The target is the cell division protein FtsE from Lactobacillales, the ATP-binding subunit of the FtsEX complex. Its site combines helices, a short strand and loops, with hydrophobic side chains lying among charged ones and exposed backbone groups.

Target sequence: MIDVRKVSKIYKGNIQALKNINFSIEQGEFVYVIGASGAGKSTLLKLLYREEEQTSGSIKMGNTFVDRINHKQLYLLRRQLGVVMQKDLFLSQRSVFENVAVCVEAVSGANDSEVTVRTKDALDVAGILNKSGRKVNELSIGQQKRVAIARAIVNHPSIVIADEPTANLDSKAALEIMKLFFKINSMGTTVIMATHDSTMVNTVRERVLELRHGVLIRDEQDGGYTRYPDNKDVYIW

The starting design is a minibinder of 71 residues with three helices: MRDQFETIEEFAEFALDEIDEMGESEERRRSFVREMKEMVEKALAERDDDALEFAFSYFQQILLNYKPPER

Folding the sequences together gives this model.
């Protein structure tokens, strides 16, 4: 599904954000990307959805080599992806329905019935269909995140990339949003999530990719937020 | 992205070019493109860097989840 080989990223001023990153992700995985602020999490995600380009190495997603496509070919990549940001942007005076429907309406050839069905289905999966007529600015932050997730899944991506999707949520709202991502994953969608929510990572164990100073220092199935020499569940102070 | 440009005019021109690349062949797409361009043009006229960055960032978030026609 995803194959990252020898990937490095250097920004202006010789700031090496990622150093020789190697990993593969299979279809249907749920993967946490963890690490301290500045460890390279957002940079890695931006390379995957091509907001940034790597300095060296190769990235393959499905049958698409991300490093071999130009701007006119980005549709090959975007066809596979849904993206949820830490701060999702809405036209806040427009309805929930309208803020999701725009991603279907922007697709050439979609008729009104198809737009309505796909939009309502995505809102239903996200658990926010009952609010479809409400303005986004009338919703709680957690409800707005559900709208962002609906928007990310409305076009049926095989991969959802989420960058700190619960960072601005209280613990109850964060849990509900995480349940939604697990539901999406259980439907067969690959989920890649950058997070620093240690409680969630420790509570619901999945594969962990840990970054530190741009280096992938851990790739562990059912990993905790902190590393142990023998991979036990016990935390040591 | 905004910090990659020296002036608000340079950023607005880049944003308008990127928005135009989405195309105008469909009435709904044409309406969306017009709306996004109007937001950028309004922000530029008011010299509102925050509104301009919002408009383009919003456009980019829609593009990330927009599924272009196959083939």
């Amino acid at each position: 599904m995803i194959d990252v080989r020898k990937v490095s990223k250097i920004y202006k001023g010789n700031i090496q954000a990622l150093k020789n990153i190697n990993f593969s992700i299979e279809q249907g995985e749920f993967v946490y990307v963890i690490g301290a602020s500045g460890a390279g999490k957002s940079t890695l995600l931006k390379l995957l959805y091509r907001e940034e380009e790597q300095t060296s190495g190769s990235i393959k997603m499905g049958n698409t080599f991300v490093d071999r496509i130009n701007h006119k070919q980005l549709y090959l990549l975007r066809r596979q992806l849904g993206v949820v940001m830490q701060k999702d942007l809405f036209l806040s005076q427009r309805s929930v329905f309208e803020n999701v429907a725009v991603c279907v309406e922007a697709v050439s050839g979609a008729n009104d019935s198809e737009v309505t069905v796909r939009t309502k289905d995505a809102l239903d999966v996200a658990g926010i269909l009952n609010k479809s007529g409400r303005k986004v600015n009338e919703l709680s932050i957690g409800q707005q995140k559900r709208v962002a997730i609906a928007r990310a899944i409305v076009n049926h991506p095989s991969i959802v990339i989420a960058d700190e999707p619960t960072a601005n949520l209280d613990s109850k709202a964060a849990l509900e949003i995480m349940k939604l991502f697990f539901k999406i994953n259980s439907m067969g969608t690959t989920v890649i999530m950058a997070t620093h929510d240690s409680t969630m990572v420790n509570t619901v164990r999945e594969r962990v990719l840990e970054l530190r100073h741009g280096v992938l220092i851990r790739d562990e199935q059912d990993g905790g937020y902190t590393r142990y020499p023998d991979n036990k569940d016990v935390y040591i102070w | 992205m905004r910090d990659q440009f020296e002036t608000i005019e340079e950023f607005a021109e880049f944003a308008l070019d990127e928005i135009d690349e989405m195309g105008e062949s469909e009435e709904r797409r044409r309406s969306f493109v017009r709306e996004m361009k109007e937001m950028v043009e309004k922000a530029l006229a008011e010299r509102d860097d925050d509104a301009l960055e919002f408009a383009f960032s919003y456009f980019q978030q829609i593009l990330l989840n927009y599924k272009p026609p196959e083939r």

Every structure and binding outcome described here is computed rather than measured. Each variant mutates the current lead, the best binder so far, and is compared with it.

## Variant 1: positions 62 and 65

With isoleucine 62 to tyrosine and asparagine 65 to tryptophan, computed binding goes down. In the starting binder's third helix, Ile62 rests against the target's Val102, Cys103 and Arg151, while Asn65 hydrogen-bonds to the backbone of target Val83. The variant cannot be placed reliably. Two bulky rings may overcrowd this region, though neither is tested alone. The starting design remains the current lead.

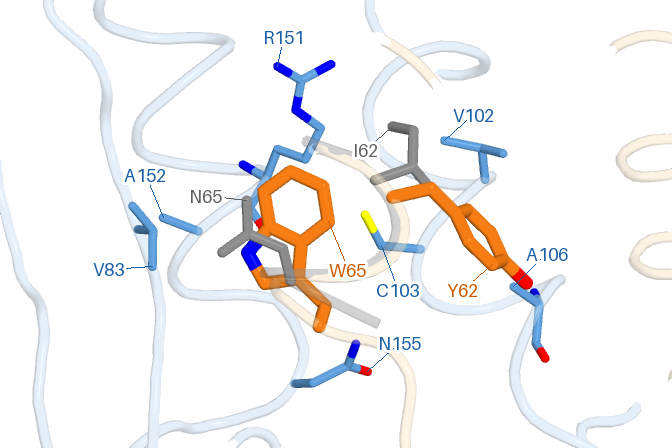
Isoleucine 62 to tyrosine and asparagine 65 to tryptophan, laid onto the earlier pose, with old side chains gray, new ones orange and target residues, including Val83, Val102 and Arg151, blue. Dashes in these pictures mark polar contacts in a single prediction; the text goes by what most predictions agree on, which may be fewer bonds.

## Variant 2: positions 26 and 28

Mutating glutamate 26 to tyrosine and arginine 28 to leucine increases predicted affinity greatly. Binder Glu26 only grazes the target, whereas Tyr26 lies against target Leu74 and Tyr75 and hydrogen-bonds to Arg78. Binder Leu28 gives up the arginine's contacts, including a salt bridge to target Asp112, and just brushes Ala106. The binder's first helix also gains contacts with target His71 and Lys72.

Tyrosine's ring and hydroxyl plausibly suit this partly hydrophobic, partly polar patch, but the credit belongs to the pair. Both mutations are carried forward.

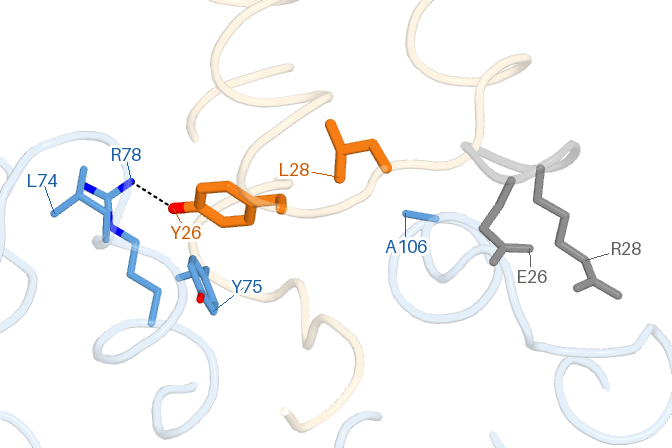
Glutamate 26 to tyrosine and arginine 28 to leucine near target Leu74, Tyr75, Arg78 and Ala106, with the old binder laid onto the new pose.

## Variant 3: position 27

Glutamate 27 to leucine leaves computed binding about the same. The binder's glutamate hardly reaches the target, and the leucine forms a backbone-to-backbone hydrogen bond with target Ser108, which needs no particular side chain. The mutation is not kept.

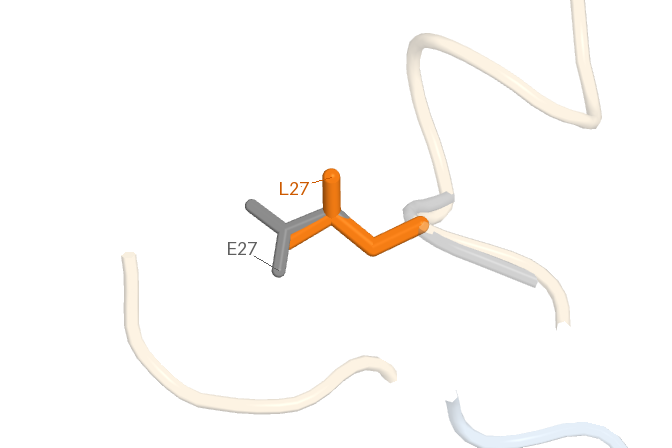
Glutamate 27 to leucine, with no target residue close enough to draw.

## Variant 4: position 58

After tyrosine 58 to aspartate, the design is expected to be a far weaker binder. Binder Tyr58 covers the target's Leu89, Phe90 and Leu91, and with aspartate no dependable pose emerges. A short, charged side chain probably cannot cover this hydrophobic loop and is costly to bury. Tyrosine stays.

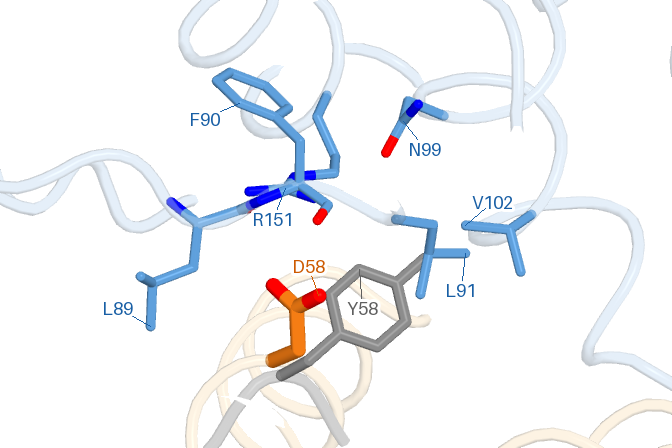
Tyrosine 58 to aspartate beside target Leu89, Phe90 and Leu91.

## Variant 5: positions 65 and 68

With asparagine 65 to lysine and proline 68 to threonine, the modelled interface deteriorates sharply. Binder Lys65 loses the hydrogen bonds to target Val83 and Asn155, and Thr68 lacks the proline's contact with target Tyr75. The binder shifts, losing first-helix contacts too. Either mutation could be responsible, and neither is kept.

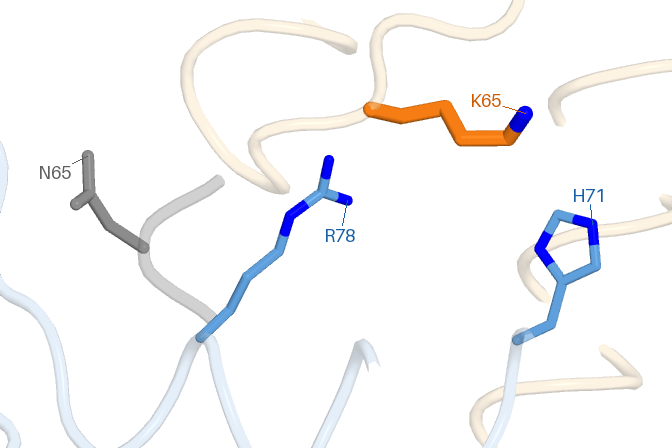
Asparagine 65 to lysine near target His71 and Arg78, with the old binder laid onto the new pose.

## Variant 6: position 66

Tyrosine 66 to valine makes the design more likely to bind, by the model. Just past the binder's third helix, Tyr66 touches target Ala106 and Val107 and hydrogen-bonds to the Ala106 backbone. Valine loses that bond but settles against target Cys103 and Val107, suggesting that a compact hydrophobic group fits better. Binder Glu27 also gains a backbone bond to target Ser108. This variant becomes the current lead.

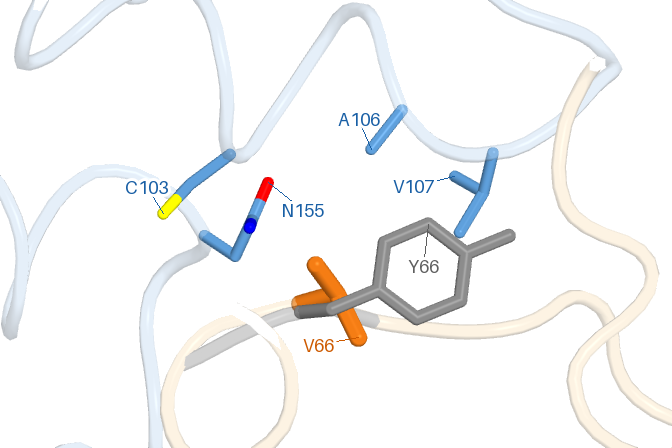
Tyrosine 66 to valine among target Cys103, Ala106, Val107 and Asn155.

## Variant 7: positions 27 and 35

Combining glutamate 27 to aspartate with glutamate 35 to arginine barely changes predicted affinity. Binder Asp27 still bonds to target Ser108 through its backbone, while Arg35 loses the salt bridge to target Arg94. That bridge may contribute little, as is common for charge pairs exposed to water. The current lead stands.

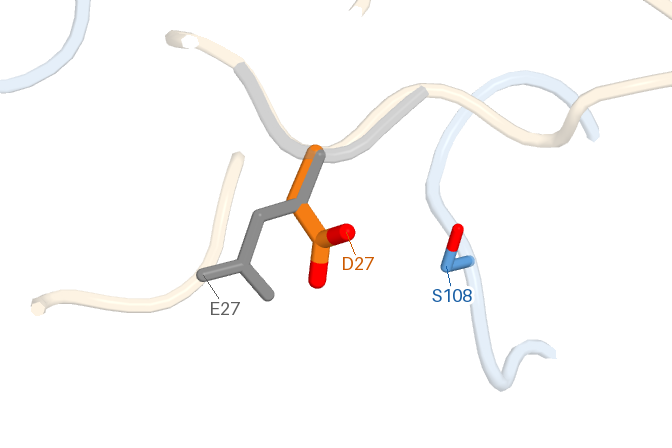
Glutamate 27 to aspartate beside target Ser108.

## Variant 8: position 29

On mutating arginine 29 to threonine, computed binding goes down steeply. From a binder loop, Arg29 hydrogen-bonds to the backbone of target Glu105, Ala106 and Ala110. Threonine bonds only to Glu105, and neighboring binder residues lose contacts. It is probably too short to span the same backbone groups, and arginine is retained.

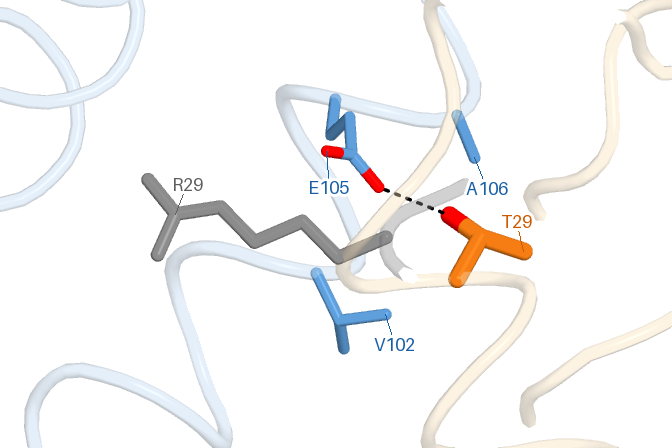
Arginine 29 to threonine near target Val102, Glu105 and Ala106, with the old binder laid onto the new pose.

## Variant 9: positions 27 and 65

With glutamate 27 to glycine and asparagine 65 to glutamine, the modelled interface holds steady. Binder Gly27 keeps the backbone bond to target Ser108. Gln65 preserves the bonds to target Val83 and Asn155 and touches Cys103, so a slightly longer amide appears able to do the same job. Neither mutation is adopted.

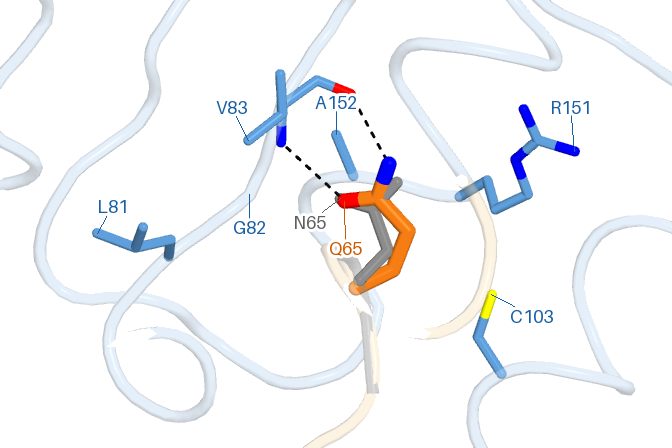
Asparagine 65 to glutamine among target Val83, Cys103, Arg151 and Ala152.

## Variant 10: positions 18 and 57

Glutamate 18 to threonine plus serine 57 to tryptophan gives a design about as likely to bind, by the model. Binder Thr18 loses the hydrogen bond to target His71, while Trp57 reaches target Glu51 from a position that previously made little contact. The effects may cancel, or both may be small. The current lead is unchanged.

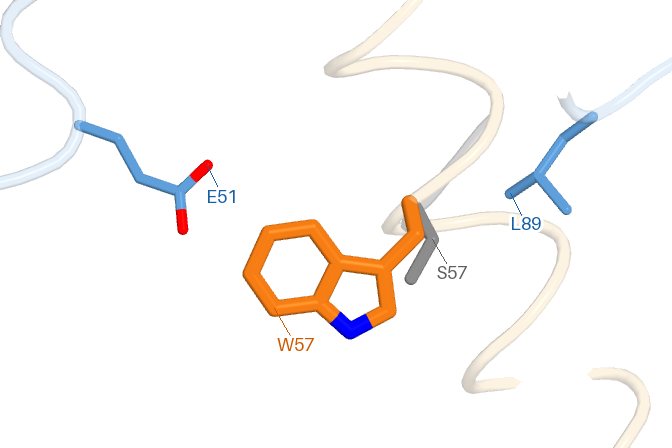
Serine 57 to tryptophan near target Glu51 and Leu89.

## Variant 11: position 29

Arginine 29 to valine decreases predicted affinity greatly. Valine nestles against target Val102, Glu105 and Ala106, but cannot make arginine's side-chain hydrogen bonds. The binder moves and loses contacts with target His71 and Lys72. Together with the threonine result, this suggests that the position needs a long hydrogen-bond donor. Arginine stays.

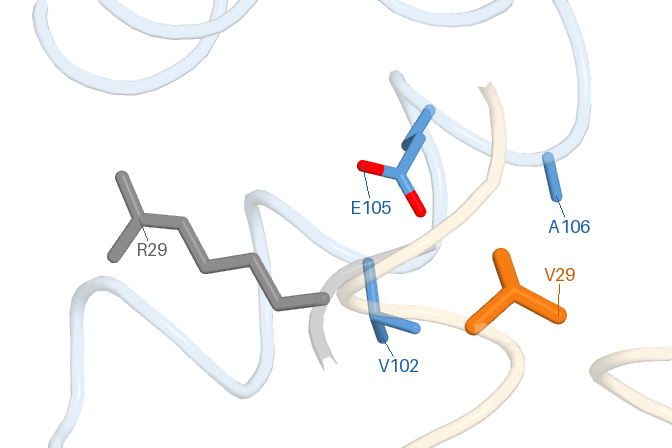
Arginine 29 to valine near target Val102, Glu105 and Ala106, with the old binder laid onto the new pose.

## Variant 12: positions 22 and 27

After methionine 22 to phenylalanine and glutamate 27 to glycine, computed binding is essentially level. Binder Phe22 touches target Leu74 as well as His71, but Glu18 and Glu21 on the same binder helix lose packing, perhaps offsetting the gain. Glycine again keeps the bond to target Ser108. Neither mutation is carried forward.

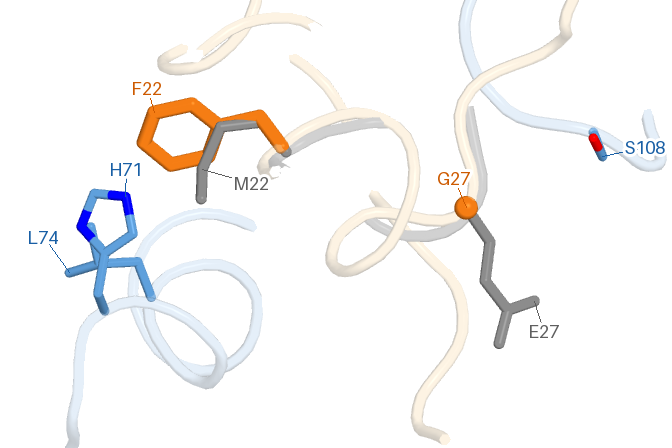
Methionine 22 to phenylalanine and glutamate 27 to glycine with target His71, Leu74 and Ser108.

## Variant 13: position 63

Leucine 63 to tryptophan makes the design much less likely to bind, by the model. Binder Leu63 only skims target Arg78. Tryptophan engages that residue, but the pose changes and the first helix loses contacts with target His71 and Lys72. The large ring seems to fit only by displacing the binder, and leucine remains.

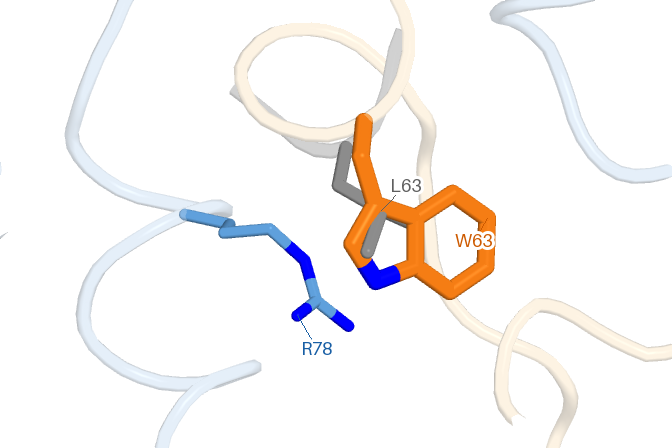
Leucine 63 to tryptophan beside target Arg78.

## Variant 14: positions 25 and 66

With serine 25 to tyrosine and valine 66 to isoleucine, the design is expected to bind about as strongly. Binder Tyr25 adds target His71 to its contact with Lys72. Ile66 meets target Cys103 and Val107 just as valine does, consistent with their similar branched shapes. The current lead stays.

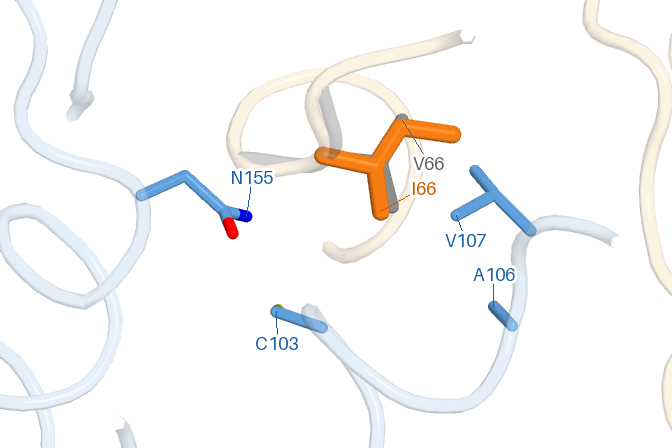
Valine 66 to isoleucine among target Cys103, Ala106, Val107 and Asn155.

## Variant 15: position 22

Methionine 22 to tyrosine has little effect on predicted affinity. Like phenylalanine, the ring reaches target Leu74 while binder Glu18 lets go of target His71. An aromatic here apparently trades one contact for another, and the mutation is not kept.

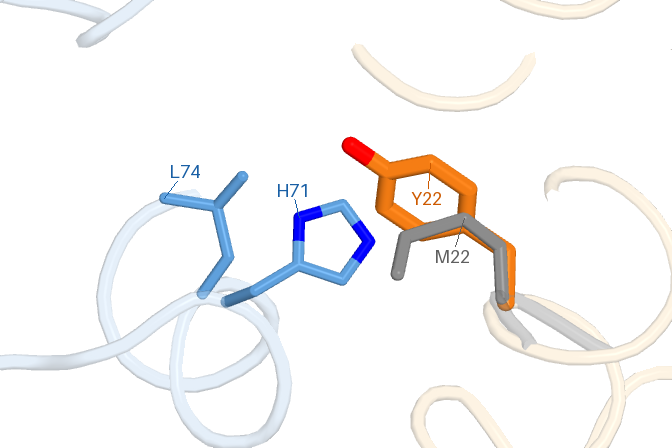
Methionine 22 to tyrosine beside target His71 and Leu74.

## Variant 16: positions 66 and 68

When valine 66 to isoleucine is paired with proline 68 to leucine, the modelled interface deteriorates severely. Binder Ile66 loses target Val107, and Leu68 keeps target Tyr75 but loses Arg79. Binder Tyr26 and Arg29 also shed contacts. Since isoleucine is tolerated in variant 14, losing the rigid proline is the likelier cause, although it is not tested alone. Both mutations are dropped.

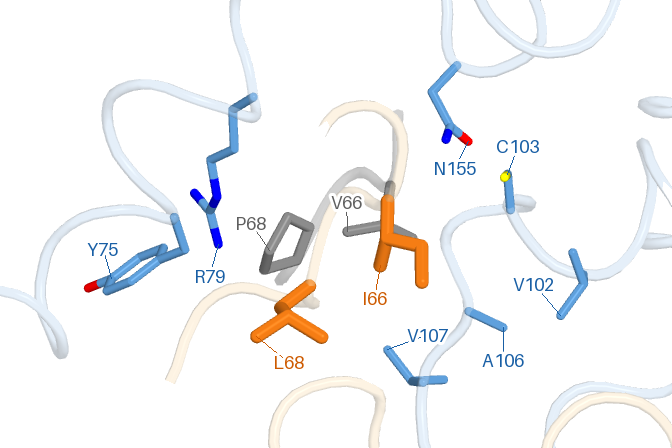
Valine 66 to isoleucine and proline 68 to leucine near target Tyr75, Arg79, Cys103 and Val107.

## What the predictions favor

The best design is variant 6, which carries glutamate 26 to tyrosine, arginine 28 to leucine and tyrosine 66 to valine. Its interface is confidently modelled, and it is expected to be a far stronger binder than the start.

Final sequence: MRDQFETIEEFAEFALDEIDEMGESYELRRSFVREMKEMVEKALAERDDDALEFAFSYFQQILLNVKPPER

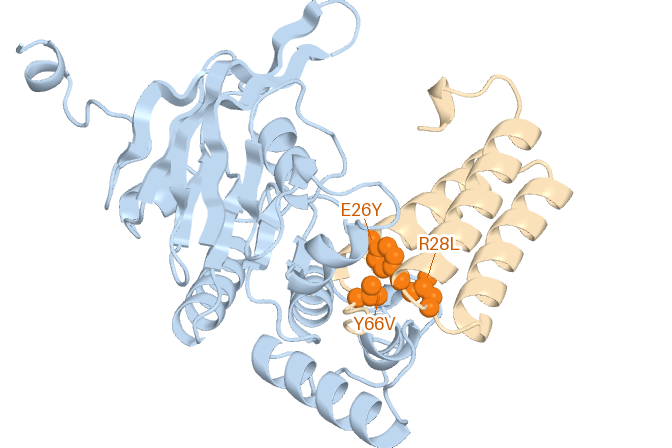
The final complex, with the target pale blue, the binder pale orange and side chains that differ from the start as orange spheres.

The predictions favor a binder that covers the target's hydrophobic patches and hydrogen-bonds to its exposed backbone. Single mutations support an aromatic at binder position 58 over target Leu89 to Leu91, arginine at 29 reaching the backbone of target Glu105 and Ala110, and a compact hydrophobic residue at 66 against target Cys103 and Val107. Paired mutations point, less directly, to tyrosine at 26 with leucine at 28, isoleucine at 62, an amide at 65 and proline at 68.

Binder positions 18, 22, 25, 27, 35 and 57 tolerate the substitutions tried, without predicted gain. The changes to avoid are aspartate at 58, short side chains at 29, bulky rings at 63 or at 62 and 65 together, and probably any loss of the proline at 68.